Side-chain chemistry of a minibinder against S-adenosylmethionine decarboxylase

How do you hold on to a protein surface where greasy side chains, charged groups and exposed backbone lie side by side? Covering the greasy parts releases water, but any polar group buried along the way needs a new partner. That is the problem posed by the strands and loops of our target, the S-adenosylmethionine decarboxylase proenzyme from Thermoprotei.

Here is the target: MMGVVSLPRVIGKQVYGSLYECDTTVLGEQKVLEQIVRKAAEEGNMTLLDVKAWKIGDGVSIVAIVLESHITIHTWPEYNFATVDVYSCGSHTDPRKAFLYIVKELKARRYTMNEADRSSEF

And here is our starting binder, with 90 residues and four helices: GKTEKLKRFVRAFFRFKAEQYKIMAKDDLSDLSPEDRRADKILYAEMSAGYRDLANDESFLRRQIGNVGMMKKFLEEDPGAKAAFLRLNS

The two are predicted to dock like this:
């Protein structure tokens, strides 16, 4: 008899980082960034449900709600800088591919990329 | 009907995702800087509210019936997610 009871755990993969020396012509353009995040979701095999975006000064904040979790982009055009966070709970998704797509589209000359196994315990 | 059962499943799925993010918002992420932890907590709370709003949007739920297969696949491929989903909707 196996009597161990544990709380359910949901497996999550997170890829996040900072993007430096980006193309400033994109970082302030909300509609362009929305299209980039939609395509990033496709590249990562994620199902996009909703995109919320707003401007903060000259920068843009984007939160994409996907079926499996989220993608965020925050930009600071004045510093040619952005942050990106791709989190997915689906085994079929590729958050690294989504992250790298955004790096490519923002034309970051340098970036950090951190990968974390982020499980949630209920 | 079939449509009502599928909508109930979609609603249950989004409620599960909302609860997942609610738990993540309370998690102690001690391996991150204090600033990063604060930003993550705010994001996770917003995501939780977002999934809950979607769960309460009847027209959106109807539009998501076509994704039920993907939702079921997600749960079948992650036993922890399936267990959490069933516990929350039992």
């Amino acid at each position: 008899m196996m009597g161990v009871v544990s709380l359910p755990r949901v497996i999550g993969k997170q890829v996040y980082g900072s993007l430096y020396e980006c193309d400033t012509t994109v970082l302030g353009e909300q509609k362009v960034l929305e299209q980039i995040v939609r395509k990033a979701a496709e590249e990562g095999n994620m199902t996009l449900l909703d995109v919320k975006a707003w401007k903060i000064g000259d920068g843009v904040s984007i939160v994409a709600i996907v079926l499996e979790s989220h993608i965020t982009i925050h930009t600071w055009p004045e510093y040619n800088f952005a942050t990106v966070d791709v989190y997915s709970c689906g085994s079929h998704t590729d958050p690294r591919k989504a992250f790298l797509y955004i790096v490519k589209e923002l034309k970051a000359r340098r970036y950090t990329m951190n990968e974390a196994d982020r499980s949630s315990e209920f | 009907g079939k449509t009502e059962k599928l909508k109930r499943f979609v609603r249950a799925f989004f409620r599960f995702k909302a609860e997942q993010y609610k738990i993540m918002a309370k998690d102690d992420l001690s391996d991150l800087s204090p600033e990063d932890r604060r930003a993550d907590k705010i994001l996770y709370a917003e995501m939780s509210a977002g999934y809950r709003d979607l769960a309460n949007d009847e027209s959106f739920l109807r539009r998501q019936i076509g994704n039920v297969g993907m939702m079921k696949k997600f749960l079948e491929e992650d036993p922890g997610a399936k267990a959490a989903f069933l516990r929350l909707n039992s």

The structures and binding outcomes I describe are all computer predictions, not measurements. Each candidate is a mutant of the current lead, the best binder up to that point.

We begin in helix 1. Following Gln20His, the binder is predicted to bind much more strongly. Glutamine rests against target Val10 and Phe122. Histidine keeps both contacts, and also packs against target Tyr87 and hydrogen-bonds to it. A flat, polar ring seems well suited to these aromatic neighbours. This becomes the current lead.

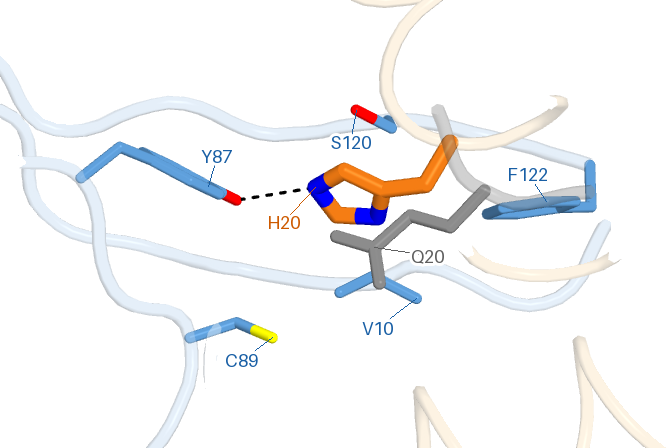
Gln20His, with the old side chain gray, the new one orange, and target Val10, Tyr87, Cys89, Ser120 and Phe122 blue. Only one of the repeated predictions is pictured each time, with dashes for its possible hydrogen bonds; some don't hold up in repeat predictions, and the text doesn't count them.

From what the model says, Met70Lys in helix 3 likely enhances binding. Methionine lies against target Thr47, whereas lysine only grazes Thr47 and Leu67. The contacts don't explain the gain, though lysine may be more comfortable facing water. We carry it forward.

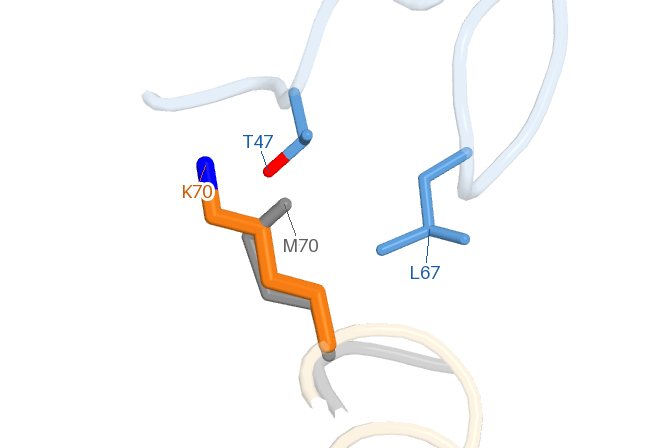
Met70Lys beside target Thr47 and Leu67.

My prediction is that Lys17Glu, Asp78Gly and Ala81Val together weaken binding greatly. In helix 1, Lys17 donates hydrogen bonds to the target backbone at Val66, Leu67 and Ser69. Glutamate cannot, and its charge may be unwelcome near carbonyl oxygens. Binder loop position 78 stays marginal, while Val81 in helix 4 gains contact with target Val10. I suspect the glutamate, but cannot separate the three.

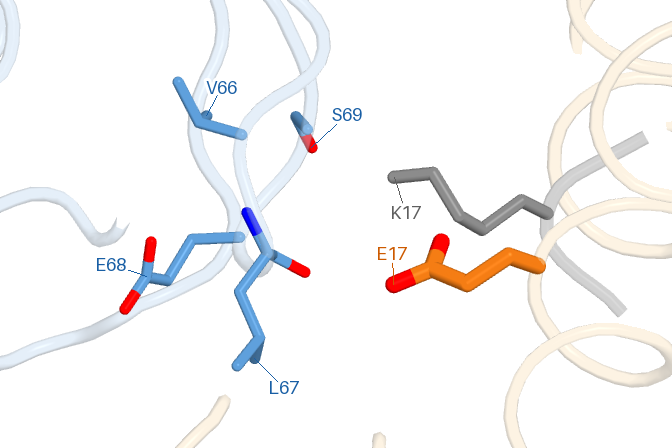
Lys17Glu beside target Val66, Leu67, Glu68 and Ser69.

Following Phe14Leu, Tyr21Trp and Ala83Glu, modelled binding is much weaker. In helix 1, leucine largely loses the phenylalanine's hold on target Leu49 and Ile65. Tryptophan still covers target His70 but lacks the tyrosine's hydrogen bonds to it, so extra bulk may be a poor substitute for a hydroxyl. In helix 4, position 83 touches target Pro8 either way.

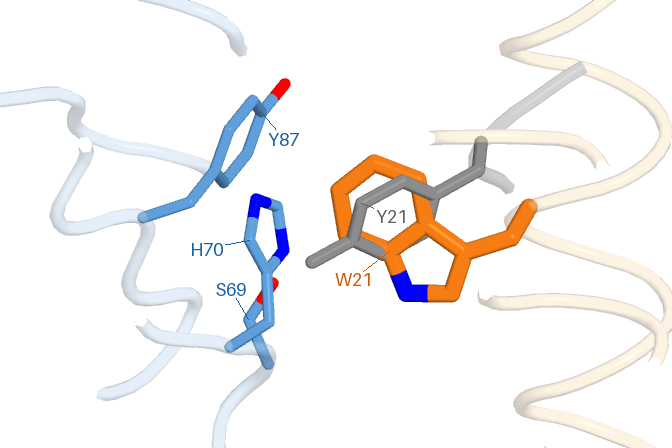
Tyr21Trp with target Ser69, His70 and Tyr87.

The model suggests that Phe14Leu with Arg87Lys diminishes binding. Again leucine falls short of target Leu49 and Ile65. In helix 4, lysine does what arginine does, resting on target Pro8 and hydrogen-bonding to the backbone of Phe122. Suspicion therefore falls on the leucine.

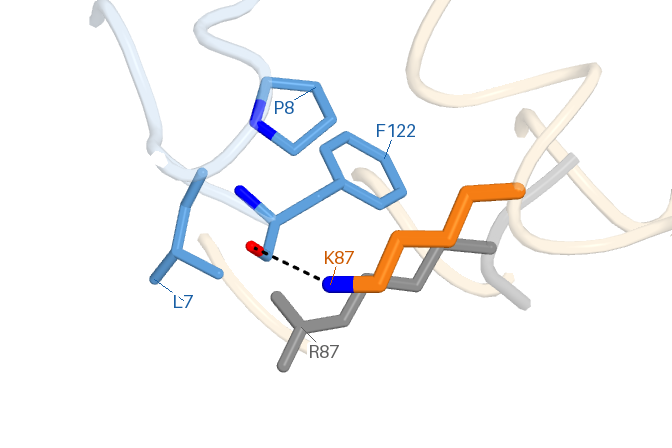
Arg87Lys near target Leu7, Pro8 and Phe122.

I expect Phe14Leu alone to weaken binding. With nothing else mutated, the contact with target Ile65 disappears and that with Leu49 becomes faint. Both side chains are hydrophobic, so this patch apparently needs the reach of the ring. That could account for the previous result too.

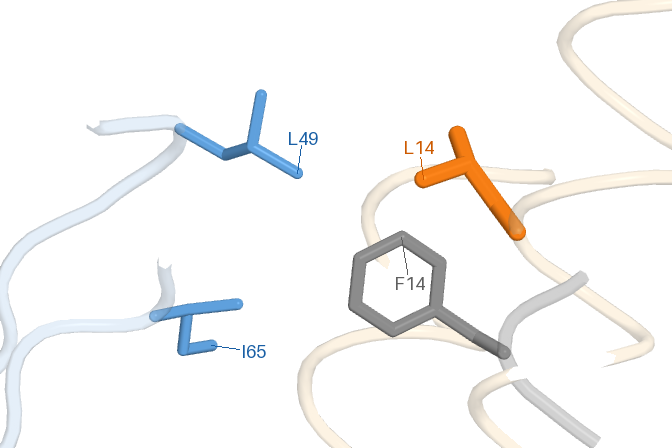
Phe14Leu facing target Leu49 and Ile65.

With Glu19Met, Leu43His and Gly80Tyr, computed binding falls sharply. Position 19 in helix 1 loses its packing against target Phe122. In helix 2, His43 hydrogen-bonds to target Asp85, which leucine simply touches, and in helix 4, Tyr80 bonds to target Arg9. New hydrogen bonds may not repay the cost of shedding water, but the contacts single out no culprit.

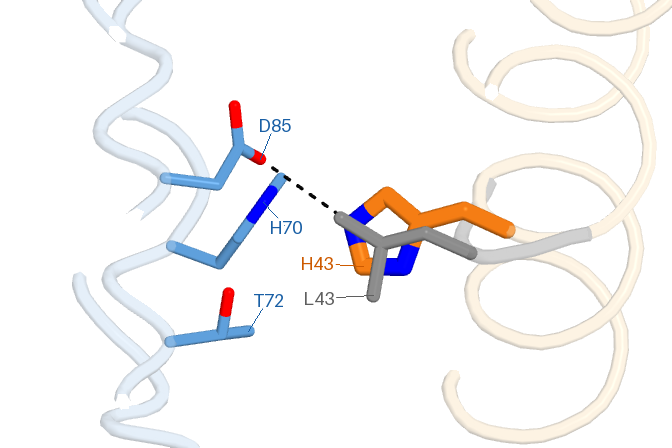
Leu43His among target His70, Thr72 and Asp85.

According to the model, Met47Glu with Lys70Ala likely diminishes binding a great deal. Met47 in helix 2 lies across target Val63 and His70, which glutamate scarcely reaches. Binder position 70 has little contact before or after. The likelier cause is trading a flexible, greasy side chain for a charge that prefers water.

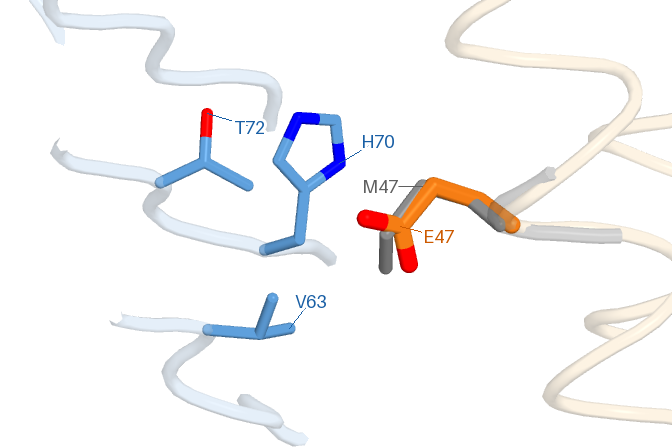
Met47Glu with target Val63, His70 and Thr72.

My prediction is that Lys17Phe with His20Gln weakens binding severely. The model cannot place this binder reliably, so we have no new contacts to read. The pair removes both the amine that bonds to the target backbone and the ring that engages target Tyr87. Undoing the earlier histidine gain plausibly contributes.

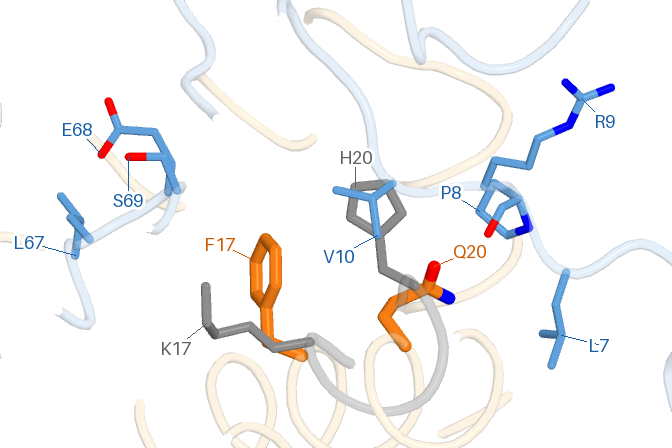
His20Gln and Lys17Phe, with target Leu7 to Val10 and Leu67 to Ser69.

Following Tyr51Leu in helix 2, the binder is predicted to bind far more weakly. Tyrosine hydrogen-bonds to the backbone of target Ser69. Leucine settles against target Ile65 but has no polar tip. I infer that this position needs to reach the backbone, and that grease alone does not compensate.

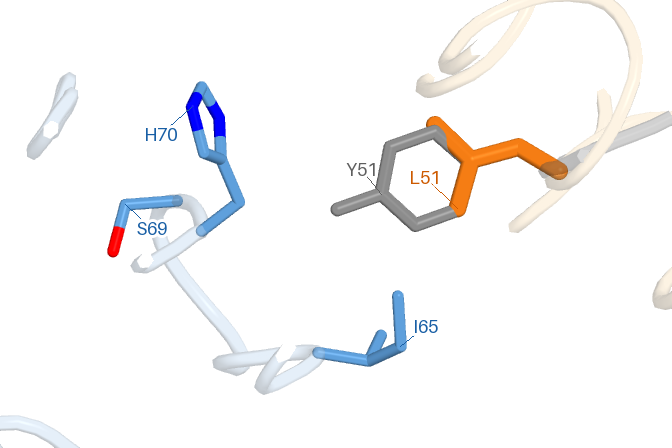
Tyr51Leu near target Ile65, Ser69 and His70.

From what the model says, Leu43Met, Asp78His and Arg87Lys together likely enhance binding. The binder's Asp78 only brushes target Cys89, whereas histidine sits against target Gly90 and hydrogen-bonds to both the backbone and side chain of Ser91. Met43 keeps the contact with target Asp85, and Lys87 adds packing on target Phe122. The histidine is an attractive explanation, though it is not tested alone. All three join the current lead.

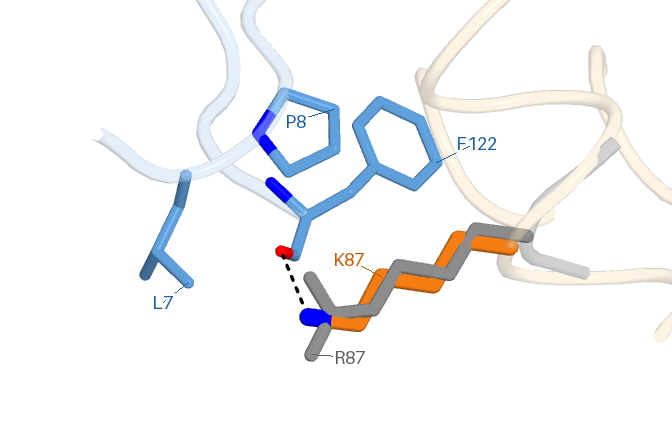
Arg87Lys alongside target Leu7, Pro8 and Phe122.

I expect Phe14Leu with His78Asp to weaken binding greatly. Leucine again loosens contact with target Leu49 and Ile65, and aspartate gives up target Gly90 and Ser91. The drop is larger than for Phe14Leu alone in the earlier lead, which suggests that the binder's His78 is useful.

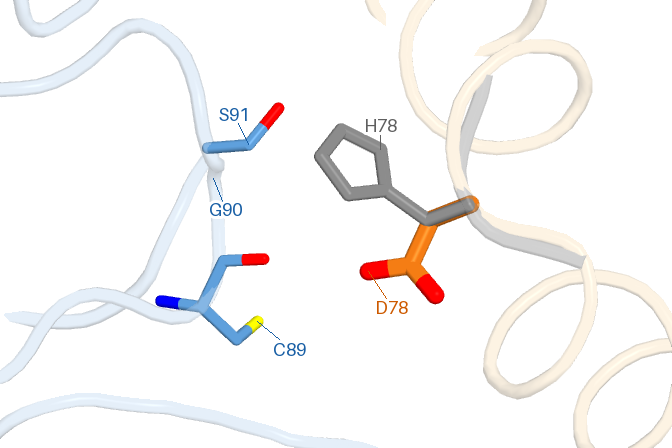
His78Asp beside target Cys89, Gly90 and Ser91.

After His20Met, Gln64Met and His78Lys, predicted binding is far weaker. In the current lead, His20 hydrogen-bonds to target Tyr87 and Ser120, Gln64 in helix 3 to the backbone of target Leu49, and His78 to target Ser91. With all three replaced, no trustworthy arrangement of the complex emerges, and we cannot divide the blame.

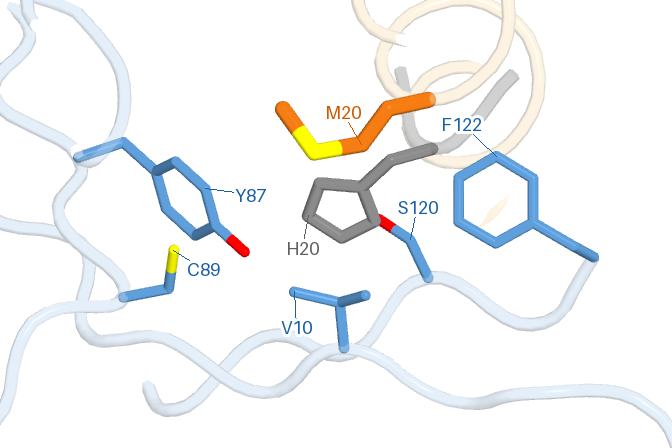
His20Met with target Val10, Tyr87, Ser120 and Phe122.

The model indicates that Lys17Gln with Ala81Val likely enhances binding. Glutamine gives up lysine's hydrogen bonds to the target backbone at Val66 and Ser69, while valine packs against target Val10, which alanine hardly reaches. The binder's Phe74 also picks up target Gly90 and His92. Added packing may outweigh the lost bonds, although neither mutation is isolated. Those bonds are evidently dispensable here, so the earlier setback involving Val81 may reflect the charge of Glu17 or the flexibility of Gly78. We keep both new mutations.

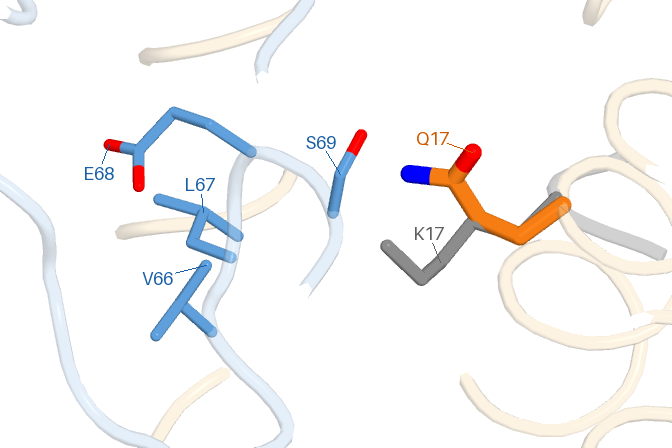
Lys17Gln near target Val66, Leu67, Glu68 and Ser69.

My prediction is that Tyr21Ile weakens binding. Tyrosine both packs against target His70 and hydrogen-bonds to it, while the shorter, branched isoleucine makes only glancing contact. Tryptophan also lacks that bond, so both variants fit a preference for a ring tipped with a hydroxyl.

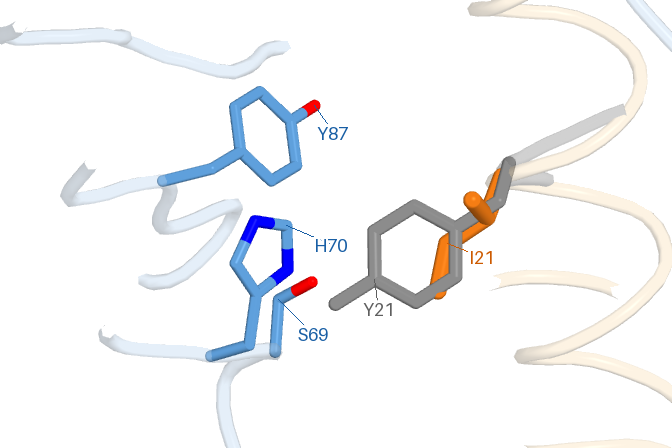
Tyr21Ile beside target Ser69, His70 and Tyr87.

Following Phe16Ile, Asp27Pro and Gln64Ser, computed binding is much weaker. The original residues supply packing on target Phe122, a salt bridge to target Arg118 and a hydrogen bond to the backbone of target Leu49, respectively. Proline may also distort the loop after helix 1. The binder's placement is too uncertain to say which loss matters.

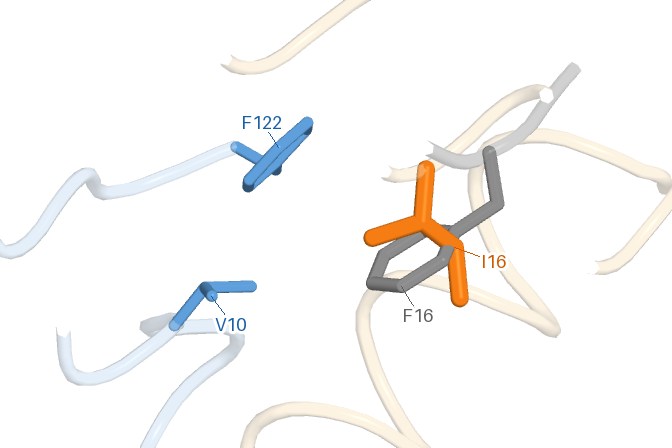
Phe16Ile with target Val10 and Phe122.

According to the model, Arg63Tyr in helix 3 likely diminishes binding sharply. Arginine forms a salt bridge with target Asp50, despite the like charge of target Lys52 nearby. Tyrosine finds no lasting contact. The charge pair appears to be worth much more than any repulsion costs.

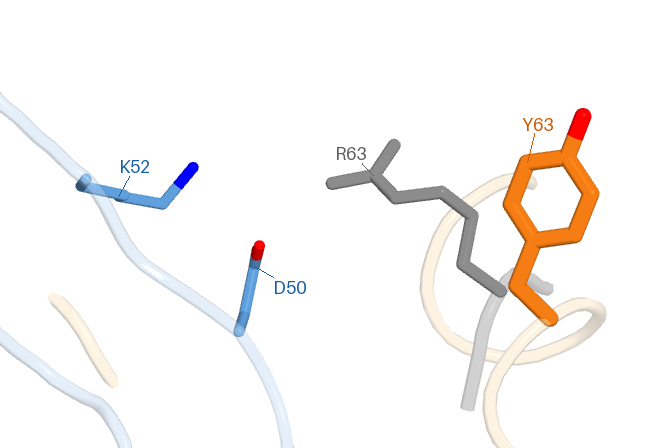
Arg63Tyr near target Asp50 and Lys52.

I expect Met47Ile with Phe60Ser to weaken binding greatly. Isoleucine retains methionine's contact with target His70 but loses Val63. In helix 3, serine abandons the phenylalanine's packing against target Asp50. Both replacements have less reach, so thinner packing is a reasonable explanation, though either could dominate. The current lead stands.

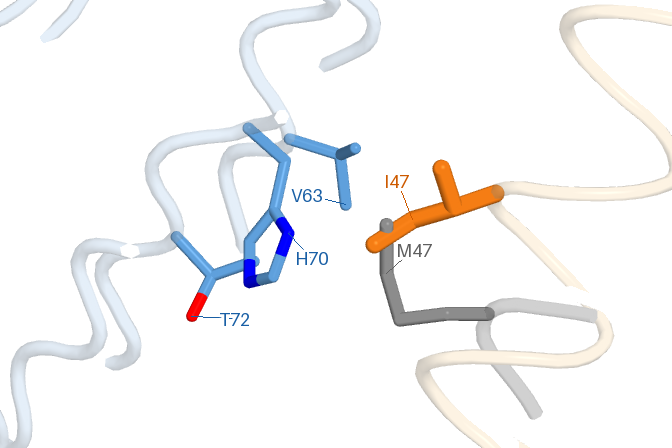
Met47Ile facing target Val63, His70 and Thr72.

Our best design therefore carries Lys17Gln, Gln20His, Leu43Met, Met70Lys, Asp78His, Ala81Val and Arg87Lys, and is predicted to bind far more strongly than the start.

Its sequence is: GKTEKLKRFVRAFFRFQAEHYKIMAKDDLSDLSPEDRRADKIMYAEMSAGYRDLANDESFLRRQIGNVGKMKKFLEEHPGVKAAFLKLNS

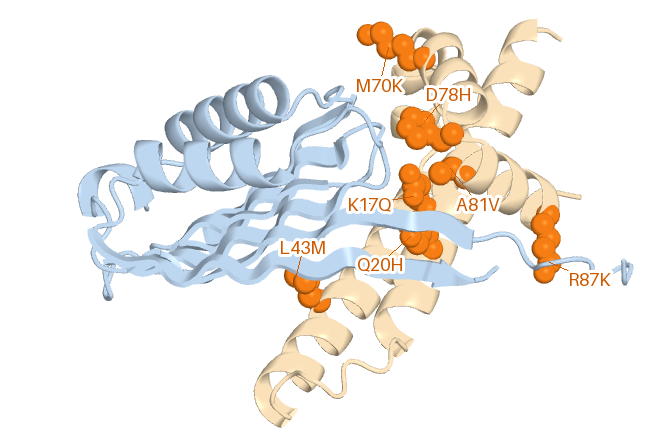
The final complex, with the target pale blue, the binder pale orange, and side chains that differ from the start as orange spheres.

So what does this target want? The predictions most clearly favor rings that can also hydrogen-bond: histidine at binder position 20 against target Tyr87, tyrosine at 21 against target His70, and tyrosine at 51 reaching the backbone of target Ser69. Single mutations also support phenylalanine at 14 by target Ile65, arginine at 63 opposite target Asp50, and lysine over methionine at 70.

With less certainty, because these positions change only in groups, they favor methionine at 47 across target Val63 and His70, histidine at 78 beside target Ser91, and valine at 81 on target Val10, paired with neutral glutamine at 17. They argue against shrinking the aromatic contacts, removing the tyrosine hydroxyls or breaking the salt bridge to target Asp50, and probably against negative charge at binder positions 17 and 47.